Fitting a nanobody to a mixed surface on a Cellvibrio host attachment protein

This site posed the problem of matching several kinds of chemistry at once. Small hydrophobic side chains and aromatic rings lay beside charges, amides and exposed backbone, so a binder had to cover the greasy parts without stranding polar groups away from water. The target was the host attachment protein from Cellvibrio, possibly just one domain of it, and the binder was a nanobody. Every structure and outcome here was computed, with effects on binding inferred from modelled complexes and nothing measured.

Target sequence: MSNQQTVKQEVGVWIDHKEAFVLFNSDDKADVQSSNDKHIRYSEHATEGASPSEDQRERRHANRLNQYYDEVIPHLKDATAILIFGPGEAKGEFKKRLEIKGFANRIVGCETVDNLTSNQMVAKVKTYFA

Starting nanobody: QVQLVESGGGLVQAGGSLRLSCAASGLTFRRYAMGWFRQAPGKEREFVAAITVLGNTEYADSVKGRFTISRDNSKNTQYLQMNSLKPEDTAVYYCAAEDYGFEFTESEIDYWGQGTQVTVSS

Predicted starting complex, target first:
């Protein structure tokens, strides 16, 4: 029986509240970034207007973070296994956002790491999926 | 070298229960989505249940609410608890494993067990 087979694409996402790295696992020997890897930065704009209430500030901050996470997610559209890692709370927040977007079954880990260089991020992804 | 070995099949009356086990060896179990397919005589093999590496579960509509899949990574074993069995559940049940599987379709399965017979009498 002939069926269309899914092309496996293992991906790591290093993420904090300032930036995200999308790291596509490959069989290449070197622990260096691929040309397909993506770097997304949180963009902060000065807000107009008054000092809103604490509740209003929290909602605006959450909305801006969700916009940032939503800029990362399109790069994962063809991923079949996703490792999320990072030093702080962003990895858990991003995991929840990714689940809402329908990727829950593709998430394979969510791990706390110290700050890593880009080469260390690539090595983490290669080792995890080895 | 990879082996998936099913157990727990047998004959049971309608309304009864069985628990299937599948013990895995020769693979890094935590990396695999695990699941079950079944094949009745004269029919194509069909999906029954799957559990992802993080524990998300999926079930065929025909078994929802009656079957529960689980896994124990410390024992390299998955389980299928089958309750409220019907004659229509009679089939050979196959353990299946897919490396980091997320949709768990038959064409994507990397390893299959040999199967265990479940027979539900009326």
């Amino acid at each position: 029986m002939s069926n269309q087979q899914t092309v496996k694409q293992e991906v790591g996402v290093w993420i904090d509240h300032k930036e995200a790295f999308v790291l596509f696992n490959s069989d290449d020997k070197a622990d260096v970034q691929s040309s397909n890897d993506k770097h997304i930065r949180y963009s902060e704009h000065a807000t107009e207007g008054a000092s809103p209430s604490e509740d209003q500030r929290e909602r605006r901050h959450a909305n801006r973070l969700n916009q940032y996470y939503d800029e990362v997610i399109p790069h994962l559209k063809d991923a079949t296994a996703i490792l999320i890692f990072g030093p702080g709370e962003a990895k858990g927040e991003f995991k929840k956002r990714l689940e809402i977007k329908g990727f829950a079954n593709r998430i394979v880990g969510c791990e706390t790491v110290d700050n890593l260089t880009s080469n260390q991020m690539v090595a983490k992804v290669k080792t995890y999926f080895a | 070298q990879v082996q998936l070995v099913e157990s727990g099949g047998g004959l049971v009356q309608a309304g009864g229960s069985l628990r299937l086990s599948c013990a895995a060896s020769g693979l890094t179990f935590r990396r695999y989505a695990m699941g079950w397919f079944r094949q009745a005589p004269g029919k194509e093999r069909e999906f029954v249940a799957a559990i992802t590496v993080l524990g998300n579960t999926e079930y065929a509509d025909s078994v929802k609410g009656r079957f529960t899949i689980s896994r124990d990574n410390s024992k390299n074993t998955q389980y299928l608890q089958m309750n409220s069995l019907k004659p229509e559940d009679t089939a050979v049940y196959y353990c299946a494993a897919e490396d980091y599987g997320f949709e768990f379709t038959e064409s994507e399965i990397d390893y299959w067990g040999q199967g265990t017979q479940v027979t539900v009498s009326s």

Residues are numbered sequentially along each chain, without an antibody numbering scheme. All swaps were in the binder, each made on the best design so far.

The first step combined L54→Y in CDR2 with F102→Y in CDR3. L54 lay against the target's I107 and V108, and F102 against its T80, N105 and R106. The pair likely disfavored complex formation strongly. No reliable bound arrangement emerged, so the starting design stayed. A ring at 54 may have been too bulky, but the two swaps could not be separated.

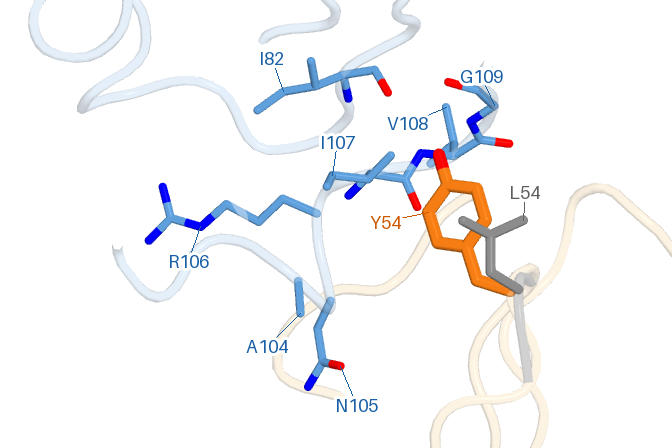
L54→Y overlaid on the earlier pose near target I107 and V108, with the old side chain gray, the new one orange and the target blue. Only one of the repeated predictions is pictured each time, with dashes for its possible hydrogen bonds; the description keeps to bonds found in a majority of the models.

Next came E98→S and Y100→W in CDR3. E98 formed a salt bridge with the target's K8, while Y100 covered its A81, V108 and F129. With these swaps, the binder was predicted to grip much worse. Its placement became uncertain, perhaps because it gave up a charge pair while enlarging a fitted ring.

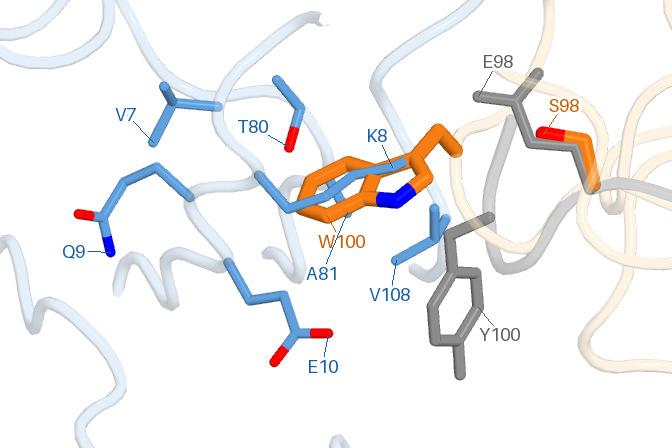
Y100→W and E98→S overlaid on the earlier pose near target K8, A81 and V108.

V53→F in CDR2 was then paired with E108→L in CDR3. V53 rested on the target's V108; E108 lay along its Q5 and T6, hydrogen bonding to the T6 backbone. Predicted binding was greatly diminished, and the complex was poorly defined. Leucine's side chain cannot hydrogen bond, and phenylalanine needs much more room than valine, so either could have been responsible.

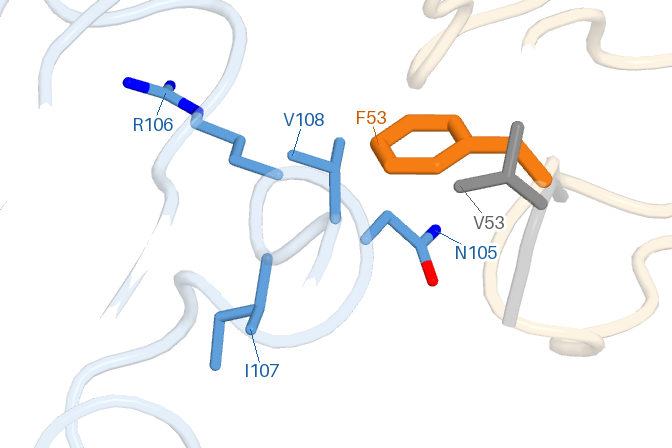
V53→F overlaid on the earlier pose beside target I107 and V108.

Another step joined Y100→G to F102→Y, altering the rings over the target's A81, V108 and F129 and over its T80, N105 and R106. Binding was expected to be far weaker than in the best design so far. The model found no dependable placement. Glycine probably left the hydrophobic patch uncovered and made the loop floppier.

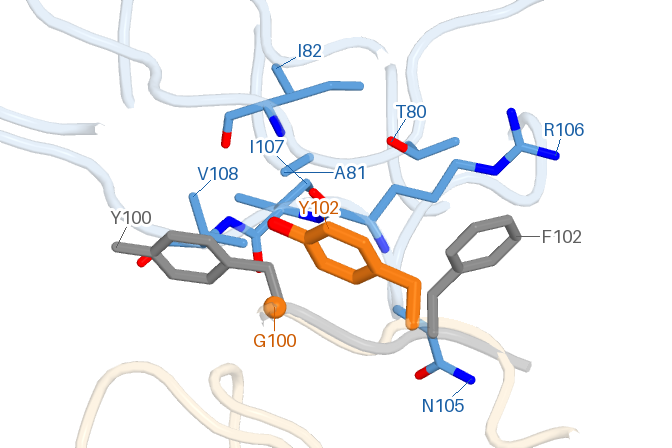
F102→Y and Y100→G overlaid on the earlier pose near target T80, A81, N105 and V108.

V53→I, tried alone, added one carbon to the side chain touching the target's V108. It loosened predicted binding sharply and left no trustworthy complex. Since isoleucine keeps valine's branching and hydrophobicity, the likeliest explanation was a lack of room.

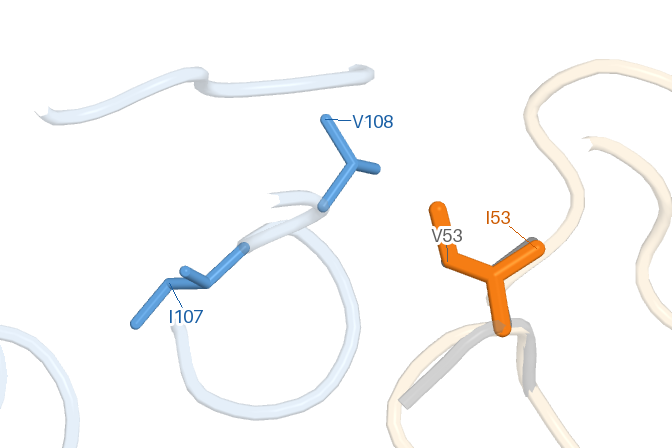
V53→I overlaid on the earlier pose next to target I107 and V108.

L54→I and E58→Y changed CDR2 where leucine met the target's I107 and V108 and glutamate hydrogen bonded to its N105. The pair seemed to hurt modelled binding, plainly though less severely than the earlier swaps. The docking was again uncertain. Branching nearer the backbone at 54 or losing the carboxylate at 58 could have explained it.

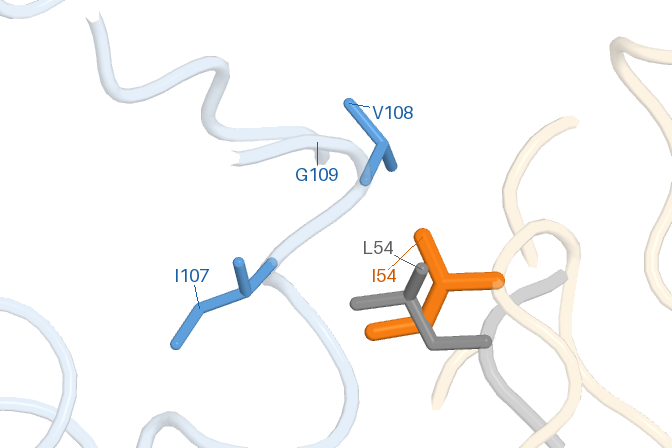
L54→I beside target I107, V108 and G109.

Y100→H placed a smaller, more polar ring where tyrosine covered the target's A81, V108 and F129. It likely worked heavily against complex formation, and no convincing bound structure resulted. As a lone swap, it suggested that this patch needed tyrosine's size or greasiness as well as a flat ring.

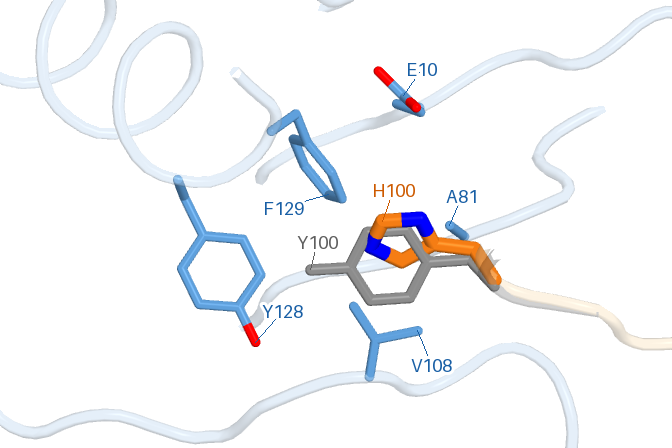
Y100→H overlaid on the earlier pose among target A81, V108 and F129.

F102→Y was then combined with S107→V in CDR3. F102 sat on the target's T80, N105 and R106, while S107 only grazed its Q4. This binder was predicted to grip better, and both swaps were carried forward. Y102 kept the same neighbors and gained a hydrogen bond from its backbone to N105, while V107 brushed Q5. Tyrosine may have suited these polar surroundings, though the credit could not be divided. Its tolerance here pointed to L54→Y and Y100→G as the likelier causes of those earlier losses.

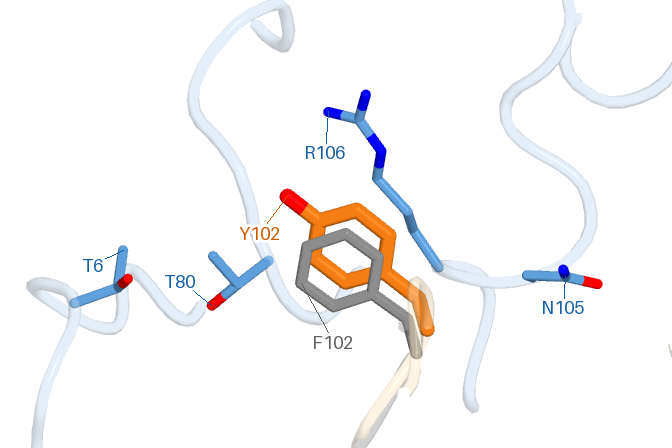
F102→Y with target T80, N105 and R106.

The following step made L54→M and Y111→F. L54 touched the target's I107 and V108, whereas Y111 in CDR3 had no consistent contact. Predicted binding was enhanced, and this became the best design so far. M54 now lay on V108 and G109, and F111 still made no lasting contact. Unbranched, flexible methionine may have followed the target's surface better, although an indirect effect of F111 remained possible.

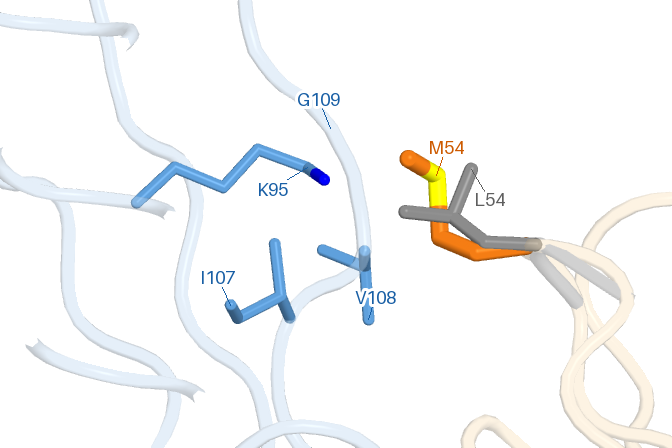
L54→M with target I107, V108 and G109.

N56→S shortened a CDR2 residue that hydrogen bonded to the backbone of the target's A104. Expected binding fell far below that of the best design so far. Serine merely skimmed N105, and the binder's E58 also lost its hydrogen bond to N105. Asparagine's reach apparently supported both polar links.

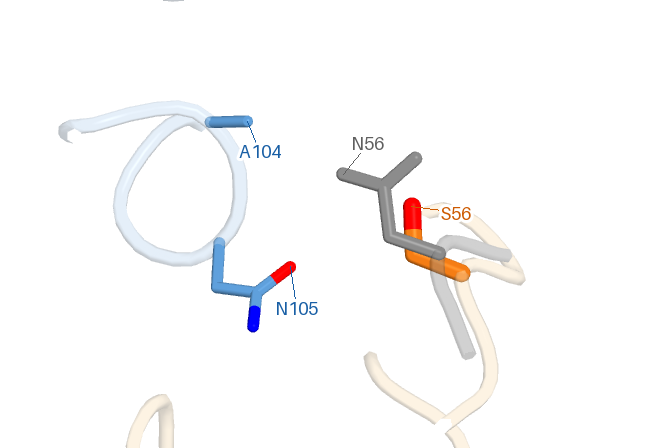
N56→S near target A104 and N105.

V53→I returned alongside I109→R in CDR3. V53 rested on the target's V108, and I109 lightly touched its Q5. Built into the best design so far, they greatly loosened predicted binding. The complex could not be placed reliably. Isoleucine at 53 had done the same alone, so little could be learned about arginine.

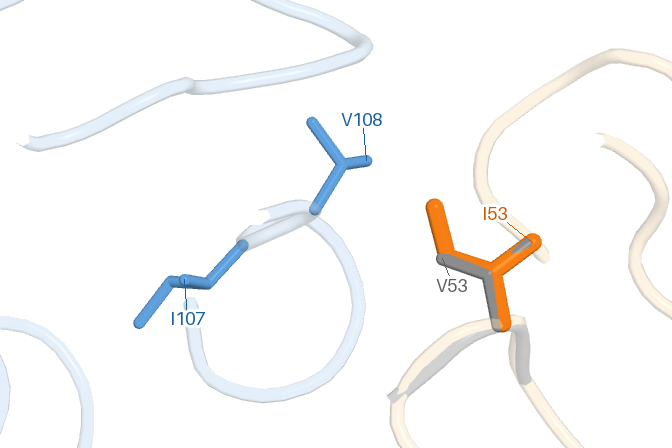
V53→I overlaid on the earlier pose, with target I107 and V108.

E108→N altered the residue lying along the target's Q5 and T6, which by then hydrogen bonded to both the backbone and side chain of T6. It seemed to help modelled binding and was kept. Asparagine preserved all those contacts, and the binder's V107 now settled against Q5. The charge was apparently unnecessary, and a shorter, neutral side chain may have let the loop sit closer.

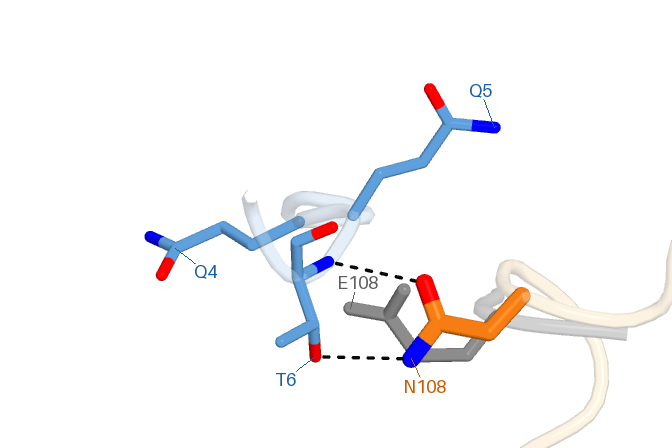
E108→N along target Q4, Q5 and T6.

M54→K came with E103→A in CDR3. M54 covered the target's V108 and G109, while E103 scarcely reached its T6. Together they likely disfavored complex formation strongly, leaving the binder's position unresolved. A charge on a hydrophobic contact was the more obvious suspect, though alanine was not tested separately.

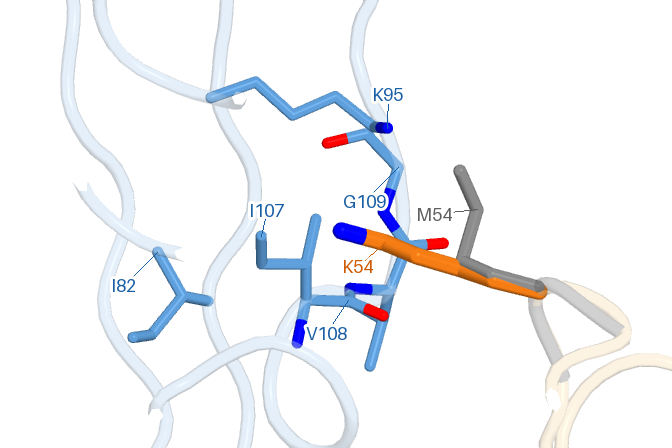
M54→K overlaid on the earlier pose near target K95, V108 and G109.

Y100→R and Y102→D put charges in place of the rings on the target's A81, V108 and F129 and on its T80, N105 and R106. The predicted grip was much worse, with no credible complex. Although the target carried opposite charges nearby at E10 and R106, any attraction probably could not repay the lost aromatic packing.

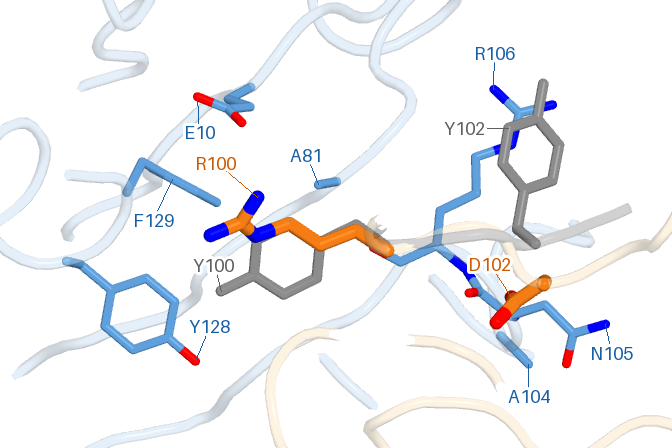
Y100→R and Y102→D overlaid on the earlier pose near target E10, A81, R106 and F129.

E98→K reversed the charge paired with the target's K8, while Y100→W enlarged the ring over its A81, V108 and F129. Predicted binding was sharply diminished. W100 kept those neighbors and reached Y128, but K98 made no stable contact. The binder's D99 traded its backbone hydrogen bond to K8 for a salt bridge, and its E103 came to rest on T6. Meanwhile the binder's R31 lost a salt bridge to E10, and its N108 stopped packing against T6. The added contacts apparently did not offset the disturbed polar network. Tryptophan was never tried with E98 intact, so its own effect stayed unclear.

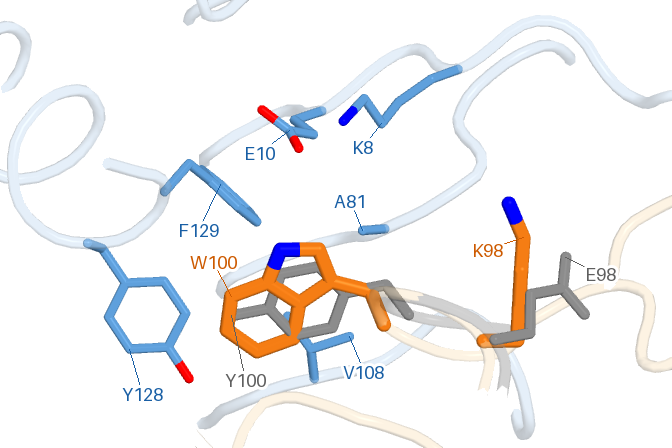
Y100→W and E98→K with target K8, A81, V108, Y128 and F129.

D99→I and G101→F changed CDR3 on either side of Y100. D99 hydrogen bonded through its backbone to the target's K8 and sat near the like-charged E10; G101 just brushed K8 and N105. Expected binding was far weaker than before, and no clear docking emerged. Any relief of charge repulsion may have been outweighed by crowding or a distorted loop.

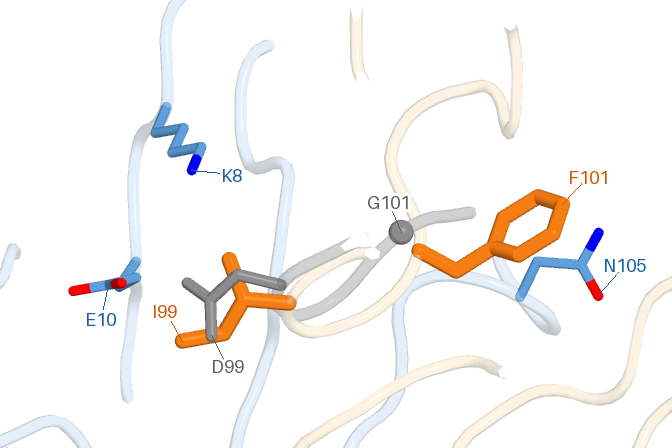
G101→F and D99→I near target K8, E10 and N105.

R31→V replaced the CDR1 arginine that formed a salt bridge with the target's E10 and hydrogen bonded to its F129 backbone. Introduced alone, it loosened predicted binding markedly. The complex became ill defined, probably because a short hydrocarbon side chain could supply neither interaction.

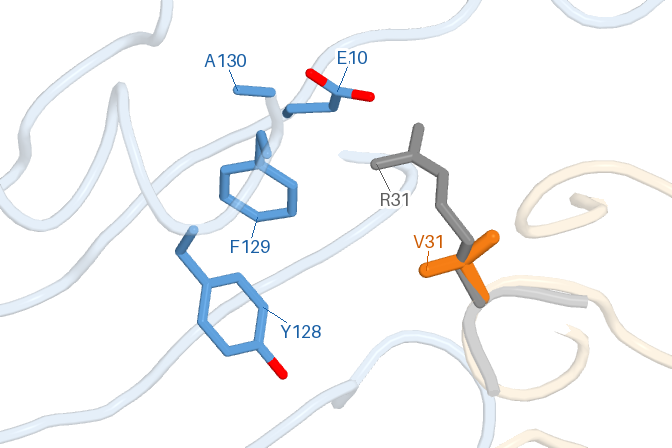
R31→V overlaid on the earlier pose near target E10, F129 and A130.

The best design overall carried L54→M, F102→Y, S107→V, E108→N and Y111→F. Its predicted binding was far better than the starting design's, though confidence in the modelled interface was only moderate. In that model, its V107 lay against the target's Q4 and Q5 and made a backbone hydrogen bond to Q5.

Final nanobody: QVQLVESGGGLVQAGGSLRLSCAASGLTFRRYAMGWFRQAPGKEREFVAAITVMGNTEYADSVKGRFTISRDNSKNTQYLQMNSLKPEDTAVYYCAAEDYGYEFTEVNIDFWGQGTQVTVSS

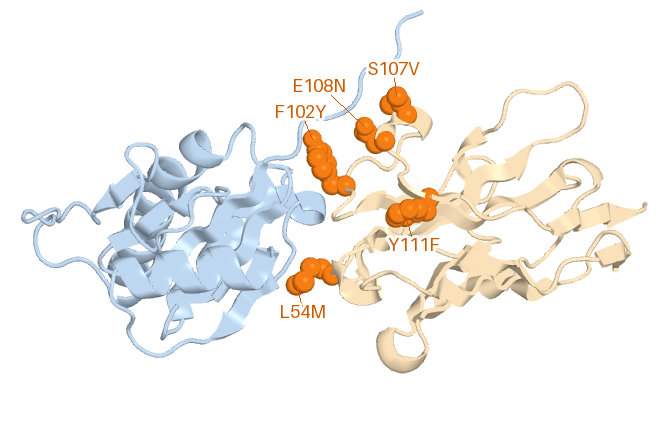
The whole final complex, with the target pale blue, the binder pale orange and side chains that differ from the start as orange spheres.

The predictions favored a closely fitted hydrophobic center around the target's V108, with valine at binder position 53, methionine at 54 and tyrosine at 100, which also covered A81 and F129. Around it they favored tyrosine at 102 against the target's T80, N105 and R106, asparagine at 56 for the A104 backbone, and valine at 107 with a short, neutral amide at 108 along Q4 to T6. The best model also retained the binder's R31 for the target's E10, E98 for K8 and E58 for N105.

The clearest things to avoid, each predicted from a lone swap, were enlarging the binder's V53, shortening N56, putting histidine at 100 and making R31 short and nonpolar. Paired swaps argued more tentatively against a ring or charge at 54, charges at 100 and 102, loss of the acid at 98 and bulk at 101.